The target is a dirigent protein from flowering plants: MVFWAHLALEFERTLKLSVLGWSSLRAKSPLALGKEKLTRLHFYFHDIVSGKKPTAITIAQASTTNQSSTLFDLLYMADDPLTQGPELTSKIVGRAQGLYGSADQQQLGHILAMSFGFTYGKYNGSTLSIFGRNPALNLVREMPIVGGTGAFRLARAVAFAKTYWLNITSGDVIVEYNVTVIHY

The starting design is a 70-residue minibinder: MPPPIEFEKDGGYVPDYLPQDENGLLDLDALEGFAEQIEDPEDRARYRRLVRELKESPELLRKLYRMLMR

Folding the sequences together gives this model.
Amino acid sequence: MVFWAHLALEFERTLKLSVLGWSSLRAKSPLALGKEKLTRLHFYFHDIVSGKKPTAITIAQASTTNQSSTLFDLLYMADDPLTQGPELTSKIVGRAQGLYGSADQQQLGHILAMSFGFTYGKYNGSTLSIFGRNPALNLVREMPIVGGTGAFRLARAVAFAKTYWLNITSGDVIVEYNVTVIHY
Amino acid sequence: MPPPIEFEKDGGYVPDYLPQDENGLLDLDALEGFAEQIEDPEDRARYRRLVRELKESPELLRKLYRMLMR
């Protein structure tokens, strides 16, 4: 047994104790992944702005936002339930948490920066992150998934969103998501 | 083919698609034209009223745009 090998092992144990979470990631090489899996996720996103307990609120706007035909510079913070069926009383499978807003001065150009955290089923505790342009007037909107955590570590994925229902009086919206994930 | 916006009970509706004008905004004239495809006269009248309100109210149109952000 080489004296230096013993010291190296003790040093790694000390790092584990001092950097929780980092040591669990060091247990395996990122390049030593298992076989690819293809997973399809389907859920409903509920954005509730009405009532006494809204799930999304305005956090920023410019003084000129109300004069803009595209609502340029409007930004929301959201904490929205994800459900198995379109009804709000359907089984909650996760939450969408993050920001959305208007980023185009002349056209409808929206941006979504959302984390989808799963709280039920096989992928409980895992996340997928959307960051990209939302082409709001398209029937089906393709949005990129830029990464994931847990079961979706190093995943490649794409999200397709379709507005399922909206109520112009309340301002509330339900969006249907179909997500395809290649993960390990 | 159904109109791009269908009414549901309690003021909700289900958009199918929304026509775009040359500037990438909602084409309200195209949207109005779909009223001819609605067979029920009461539903057709409600649809025309909604489109008229969108054309006459910048605040209502911007409210719709906010809803489409997600």
């Amino acid at each position: 047994m080489v004296f230096w090998a013993h010291l190296a092992l003790e040093f790694e144990r000390t790092l584990k104790l001092s950097v929780l979470g980092w040591s669990s990631l060091r247990a395996k090489s990122p390049l030593a992944l298992g076989k690819e899996k293809l997973t399809r996720l389907h859920f409903y996103f509920h954005d509730i702005v009405s009532g006494k307990k809204p799930t999304a609120i305005t956090i920023a706007q410019a003084s000129t936002t109300n004069q803009s035909s595209t609502l340029f510079d409007l930004l929301y913070m959201a904490d929205d339930p994800l459900t198995q069926g379109p009804e709000l009383t359907s089984k909650i499978v996760g939450r969408a948490q993050g920001l959305y807003g208007s980023a185009d001065q002349q056209q409808l150009g929206h941006i979504l920066a959302m984390s989808f955290g799963f709280t039920y089923g096989k992928y409980n505790g895992s996340t997928l992150s959307i960051f990209g342009r939302n082409p709001a007037l398209n029937l089906v909107r393709e949005m990129p998934i830029v990464g994931g955590t847990g079961a979706f570590r190093l995943a490649r994925a794409v999200a397709f969103a379709k507005t399922y229902w909206l109520n112009i009086t309340s301002g509330d919206v339900i969006v249907e998501y179909n997500v395809t994930v290649i993960h390990y | 083919m159904p109109p791009p916006i269908e009414f549901e009970k309690d003021g909700g509706y289900v958009p199918d698609y929304l026509p775009q004008d040359e500037n990438g905004l909602l084409d309200l004239d195209a949207l109005e034209g779909f009223a001819e495809q609605i067979e029920d006269p009461e539903d057709r009248a409600r649809y025309r009223r909604l489109v008229r309100e969108l054309k006459e109210s910048p605040e209502l149109l911007r409210k719709l745009y906010r809803m489409l952000m997600r």

The site is mostly strands and loops. The binder's second strand pairs with the target's backbone at Leu166, while its third helix and tail lie against the target's Leu71, Tyr76, Tyr100 and Asp47. All structures and binding effects here, however plausible, are computed predictions, not measurements.

Problem: Compare the D16G, M67A variant with the starting design: which is predicted to bind more tightly?

Solution: The variant, which becomes the current lead. Binder position 16 only grazes the target either way. Met67, in the third helix, touches the target from Leu166 to Val173, whereas alanine keeps only Leu166. The binder's Val14 gains the target's Tyr164. Less bulk may improve the seating, but neither swap is tested alone.

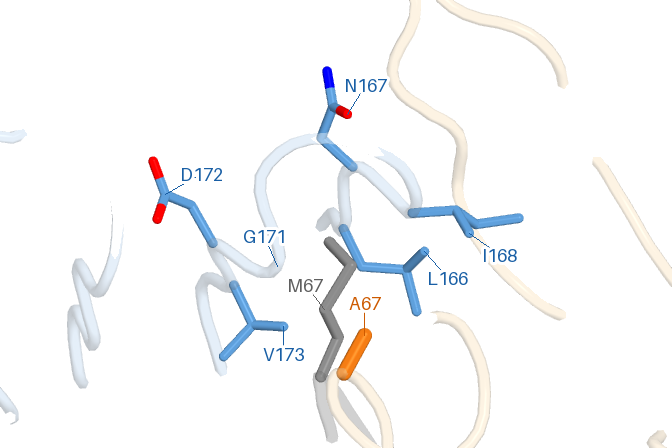
M67A, with the old side chain gray, the new one orange, and target residues including Leu166 and Val173 blue. Dashes in these pictures mark polar contacts in a single prediction; a bond that most other predictions lack is treated as absent in the text.

Problem: What is your verdict on N23E: a help, a hindrance, or neither?

Solution: Neither, by prediction, so the current lead stays. This binder loop loses a backbone hydrogen bond to the target's Gln107, while neighbouring Gly24 gains one to Leu108, perhaps an even trade.

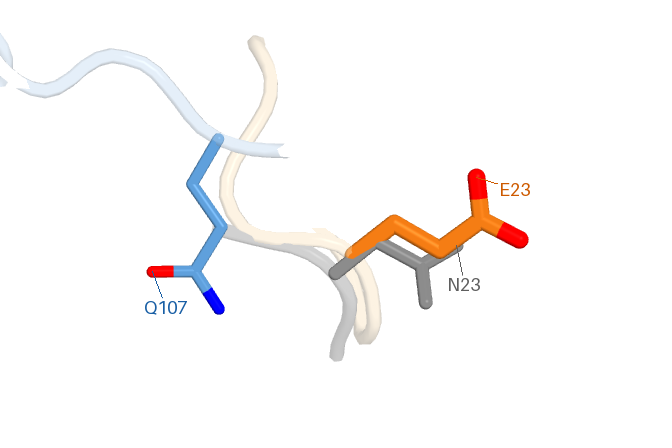
N23E beside the target's Gln107.

Problem: What are Y13V, K63S and L68Q together likely to do to binding?

Solution: Likely nothing, and they are dropped. The binder's Val13 keeps the strand pairing but loses the target's Ile168. Ser63 hydrogen-bonds to Ile168 instead of packing there, and Gln68 adds bonds to the target's Asn134, Ala136 and Thr163. Polar gains may offset lost packing.

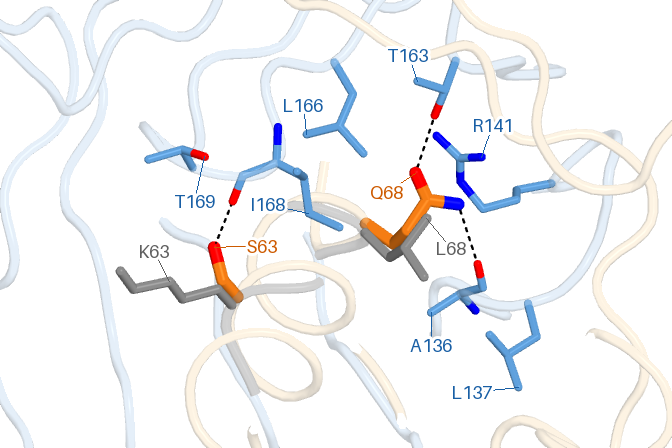
L68Q and K63S near the target's Ala136, Thr163 and Ile168.

Problem: Would Y13M help or hurt the modelled interaction?

Solution: Hurt, badly. The binder's Tyr13 pairs with the target's Leu166 and packs on Leu166 and Ile168. Met13 makes no steady contact, and the binder shifts toward the target's Leu137 to Leu139. In this sequence, the ring seems to help seat the strand.

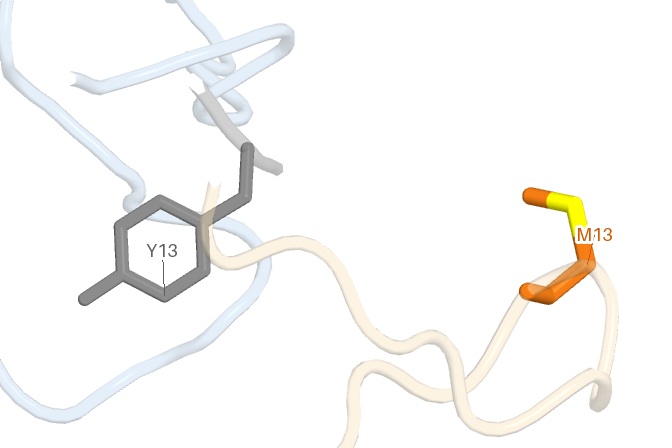
Y13M, with the old binder laid onto the new pose and no target residue close enough to draw.

Problem: After R66E, does predicted binding go down?

Solution: No, it goes up, making this the current lead. Like the arginine, the binder's Glu66 packs on the target's Leu74 and Tyr76, but it also hydrogen-bonds to Tyr76. A carboxylate is a good partner for a tyrosine hydroxyl, which may explain the gain.

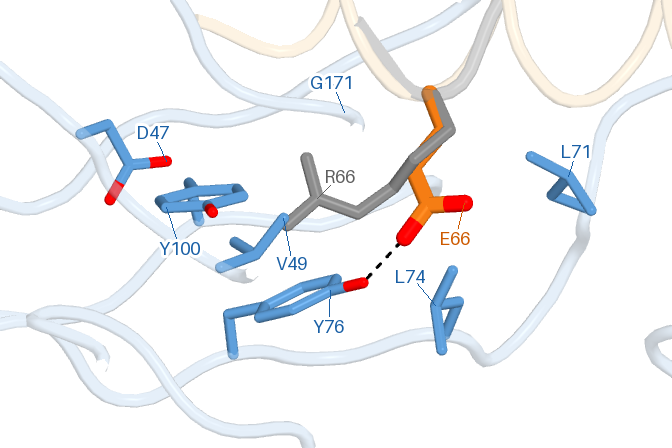
R66E near the target's Leu74 and Tyr76.

Problem: Is the predicted effect of Y65M with L68Y positive, negative, or null?

Solution: Negative. In the third helix, Met65 keeps the target's Leu108 but exchanges Ser69 for Thr70 and Leu71. Tyr68 packs on the target's Leu166, which the binder's Tyr13 and Leu64 stop packing against. This step cannot separate the swaps.

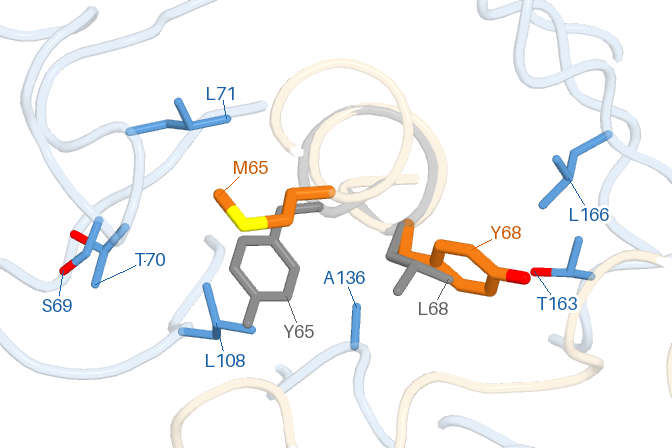
Y65M and L68Y near the target's Ser69, Leu108 and Leu166.

Problem: Compare Y65M alone with the current lead: which should bind more tightly?

Solution: The current lead. Methionine again loses the target's Ser69, and the binder's Glu66 no longer packs on Tyr76. A broad ring probably bridges the target's Ser69 and Leu108 better than a flexible chain does.

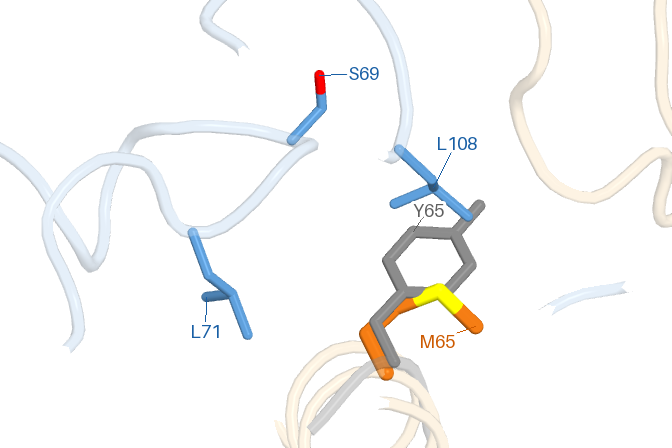
Y65M among the target's Ser69, Leu71 and Leu108.

Problem: And your verdict on P15M?

Solution: A predicted hindrance. Both residues pack on the target's Thr163 and Leu166, so contacts do not explain it. Proline's rigidity may help shape the binder's second strand.

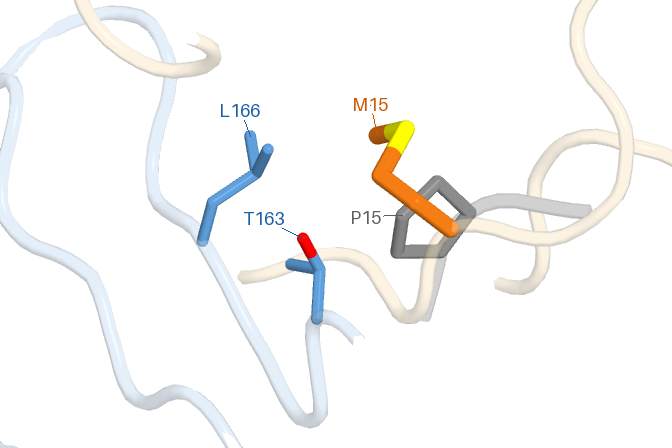
P15M beside the target's Thr163 and Leu166.

Problem: What are G24N, L26H and M69A likely to do?

Solution: Likely diminish binding severely, with no reliable placement of the binder. Beforehand, its Gly24 bonds to the target's Leu108 backbone, Leu26 grazes Leu137, and Met69 nestles among Leu71, Leu74, Tyr100 and His110. Emptying that pocket is a plausible cause, though the loop swaps may contribute.

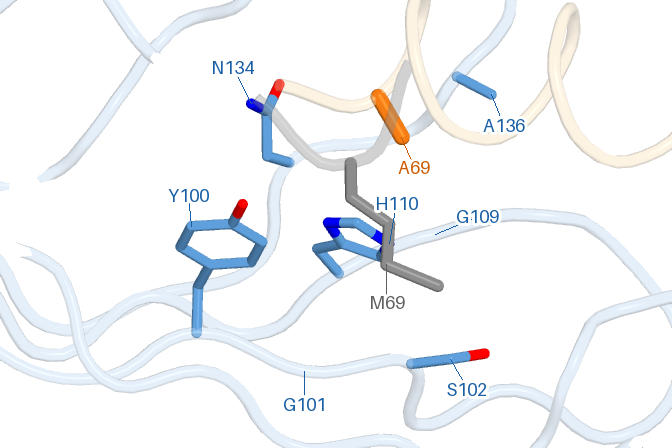
M69A near the target's Tyr100, Ser102 and His110.

Problem: Would E8T with Y13F help or hurt?

Solution: Help, the prediction says, and both enter the current lead. On the binder's first strand, Thr8 packs on the target's Trp165 as glutamate does, and adds a hydrogen bond. Phe13 keeps tyrosine's contacts, suggesting that the hydroxyl is dispensable. The credit belongs to the pair.

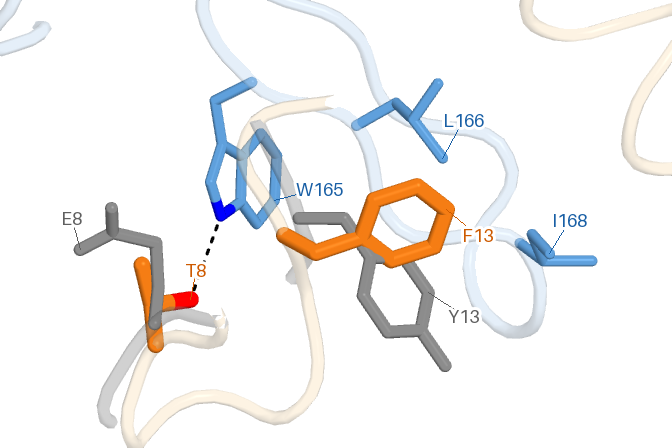
Y13F and E8T beside the target's Trp165, Leu166 and Ile168.

Problem: After D10L and R70L, does predicted binding fall?

Solution: Yes, steeply. The binder's Asp10 hydrogen-bonds to the target's Trp165, which leucine merely brushes. Its terminal Arg70 forms a salt bridge with the target's Asp47 and hydrogen-bonds to Tyr100 and Gly171. Leu70 finds greasy neighbours but supplies none of those bonds, probably leaving Asp47's charge poorly satisfied.

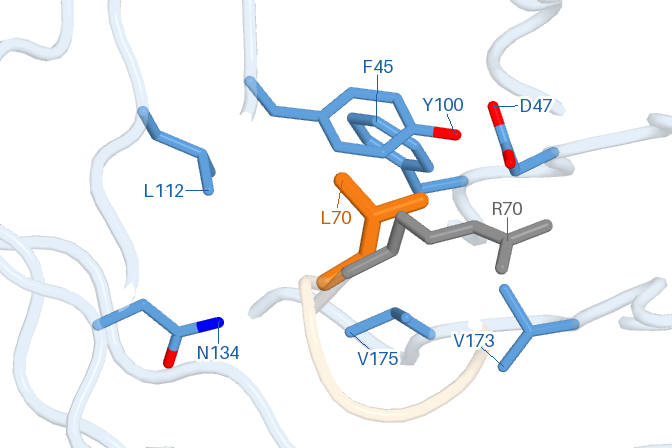
R70L among the target's Phe45, Asp47 and Tyr100.

Problem: Is the computed effect of G12R with L18K positive, negative, or null?

Solution: Strongly negative. The binder's Arg12 packs on the target's Trp165, while Thr8 and Asp10 lose their hydrogen bonds to it. Lys18 keeps leucine's contact with the target's Leu137 and adds hydrogen bonds, but brings positive charge near Arg141. Crowding and repulsion could both matter.

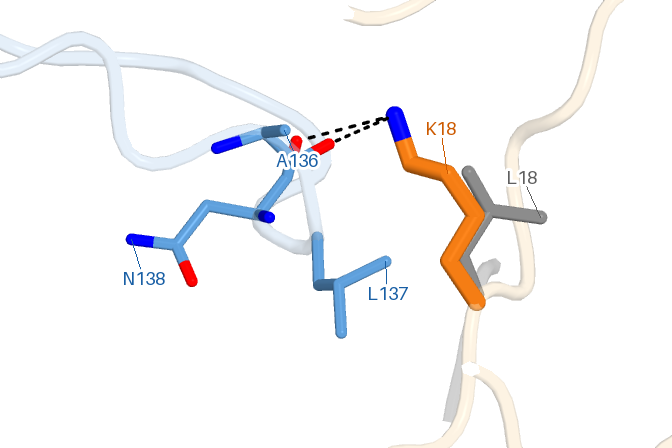
L18K beside the target's Ala136, Leu137 and Asn138.

Problem: Which is expected to bind more tightly, the R62Y, Y65A variant or the current lead?

Solution: The current lead. The binder's Tyr62 bonds to the target's Ser68 backbone, where arginine reaches Asn66. Ala65 hardly reaches the target's Leu108, and the binder's Leu25 loses it too. This fits a need for the ring at 65, without isolating it.

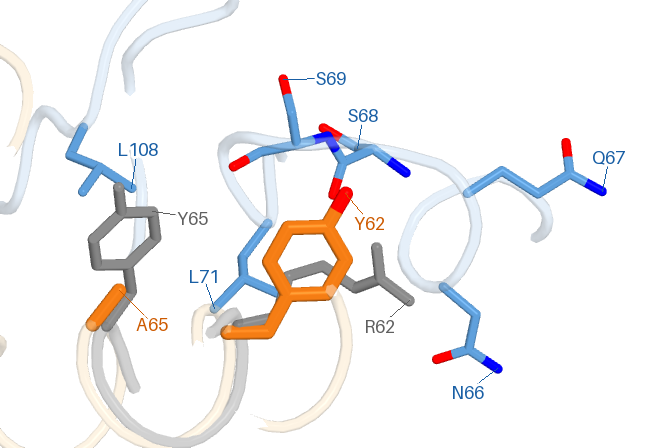
R62Y and Y65A near the target's Asn66, Ser68 and Leu108.

Problem: Are Y65G and L68N a help, a hindrance, or neither?

Solution: A major predicted hindrance, and the pose is too uncertain to read contacts from. Glycine removes the binder's ring from the target's Ser69 and Leu108 and tends to loosen helices. Asparagine replaces a leucine that makes only light contact.

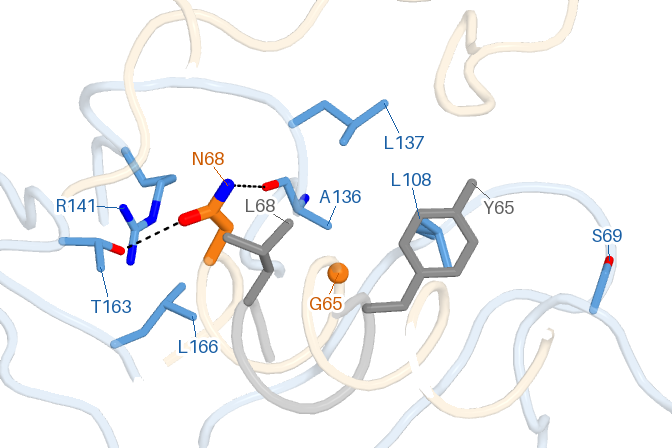
L68N and Y65G near the target's Ser69, Leu108 and Leu166.

Problem: What are F13M, E66F and L68Y likely to do?

Solution: Likely nothing, so the current lead stands. The binder's Phe66 gives up the hydrogen bond to the target's Tyr76 but reaches Val49 and Tyr100, and Tyr68 packs on Ala136 and Leu166. Met13 keeps the strand contacts this time, so the earlier setback with methionine apparently depends on context.

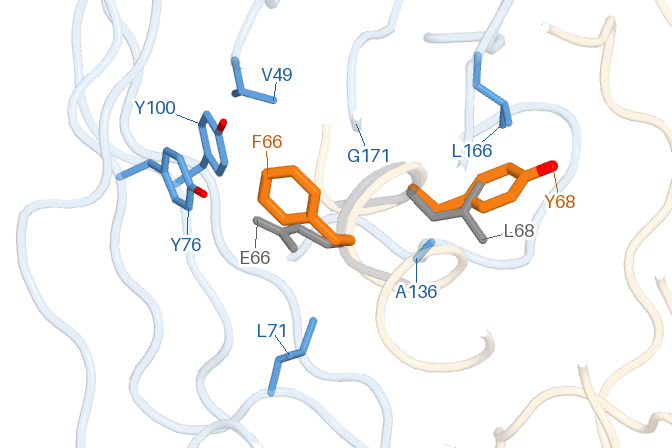
E66F and L68Y near the target's Tyr76, Tyr100 and Leu166.

Problem: Would G12N with P19I help or hurt in the model?

Solution: Hurt. The binder's Asn12 hydrogen-bonds to the target's Asn167 and packs on Trp165, but Thr8 and Asp10 again lose their bonds to Trp165. Ile19 loses proline's faint touch on the target's Leu137. As with arginine, a side chain at 12 seems to displace useful neighbours.

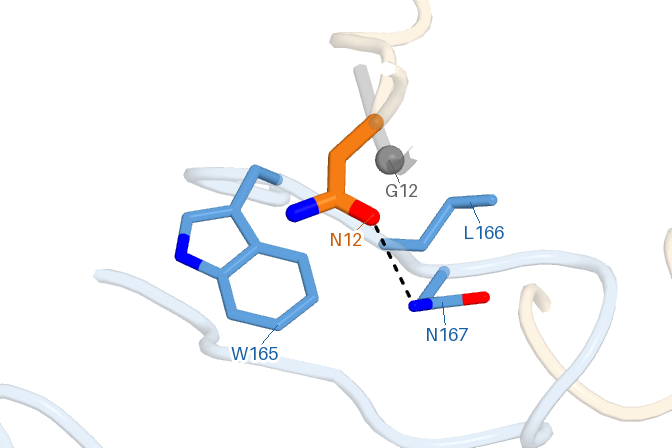
G12N beside the target's Trp165 and Asn167.

Problem: After Y17P, Q20K and L60I, does predicted affinity drop?

Solution: No, it rises, and all three are kept. The binder's Pro17 brushes the target's Leu139, which its Pro2 now packs against. Lys20 retains glutamine's contact with the target's Leu137, while Ile60 eases away from Ile168. These small changes hardly explain the gain; proline may stiffen the loop.

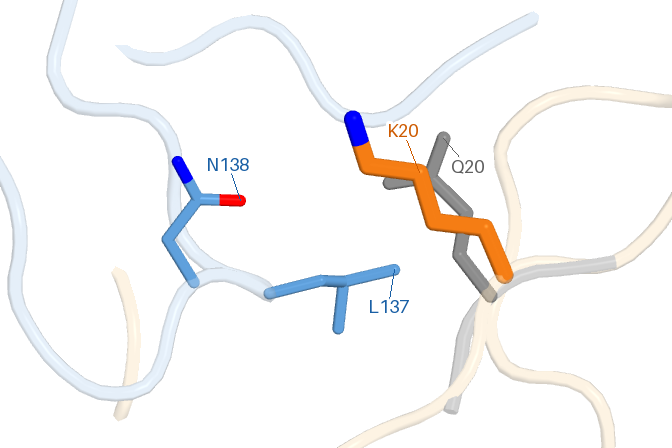
Q20K beside the target's Leu137 and Asn138.

The best design carries D16G, M67A, R66E, E8T, Y13F, Y17P, Q20K and L60I. It has a confidently modelled interface and is predicted to bind far better than the start: MPPPIEFTKDGGFVPGPLPKDENGLLDLDALEGFAEQIEDPEDRARYRRLVRELKESPEILRKLYEALMR

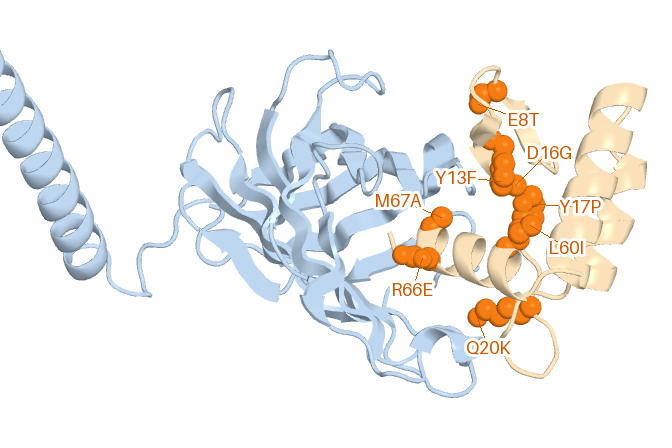
The final complex, target pale blue and binder pale orange, with side chains that differ from the start as orange spheres.

So what does this target want? Along the binder's strands, the predictions favor backbone pairing with the target's Leu166, an aromatic ring at 13 against Leu166 and Ile168, proline at 15, and polar residues at 8 and 10 bonding to Trp165, with glycine at 12 leaving them room.

In the third helix, they favor Tyr65 across the target's Ser69 and Leu108, and Glu66 bonded to its Tyr76. With less certainty, because these swaps come in groups, they favor a small residue at 67, Met69 in the pocket by the target's Tyr100 and His110, and Arg70 paired with its Asp47. They disfavor removing the ring at 65, trading polar anchors for leucine, placing positive charge at 18 near the target's Arg141, and adding contacts that displace existing ones.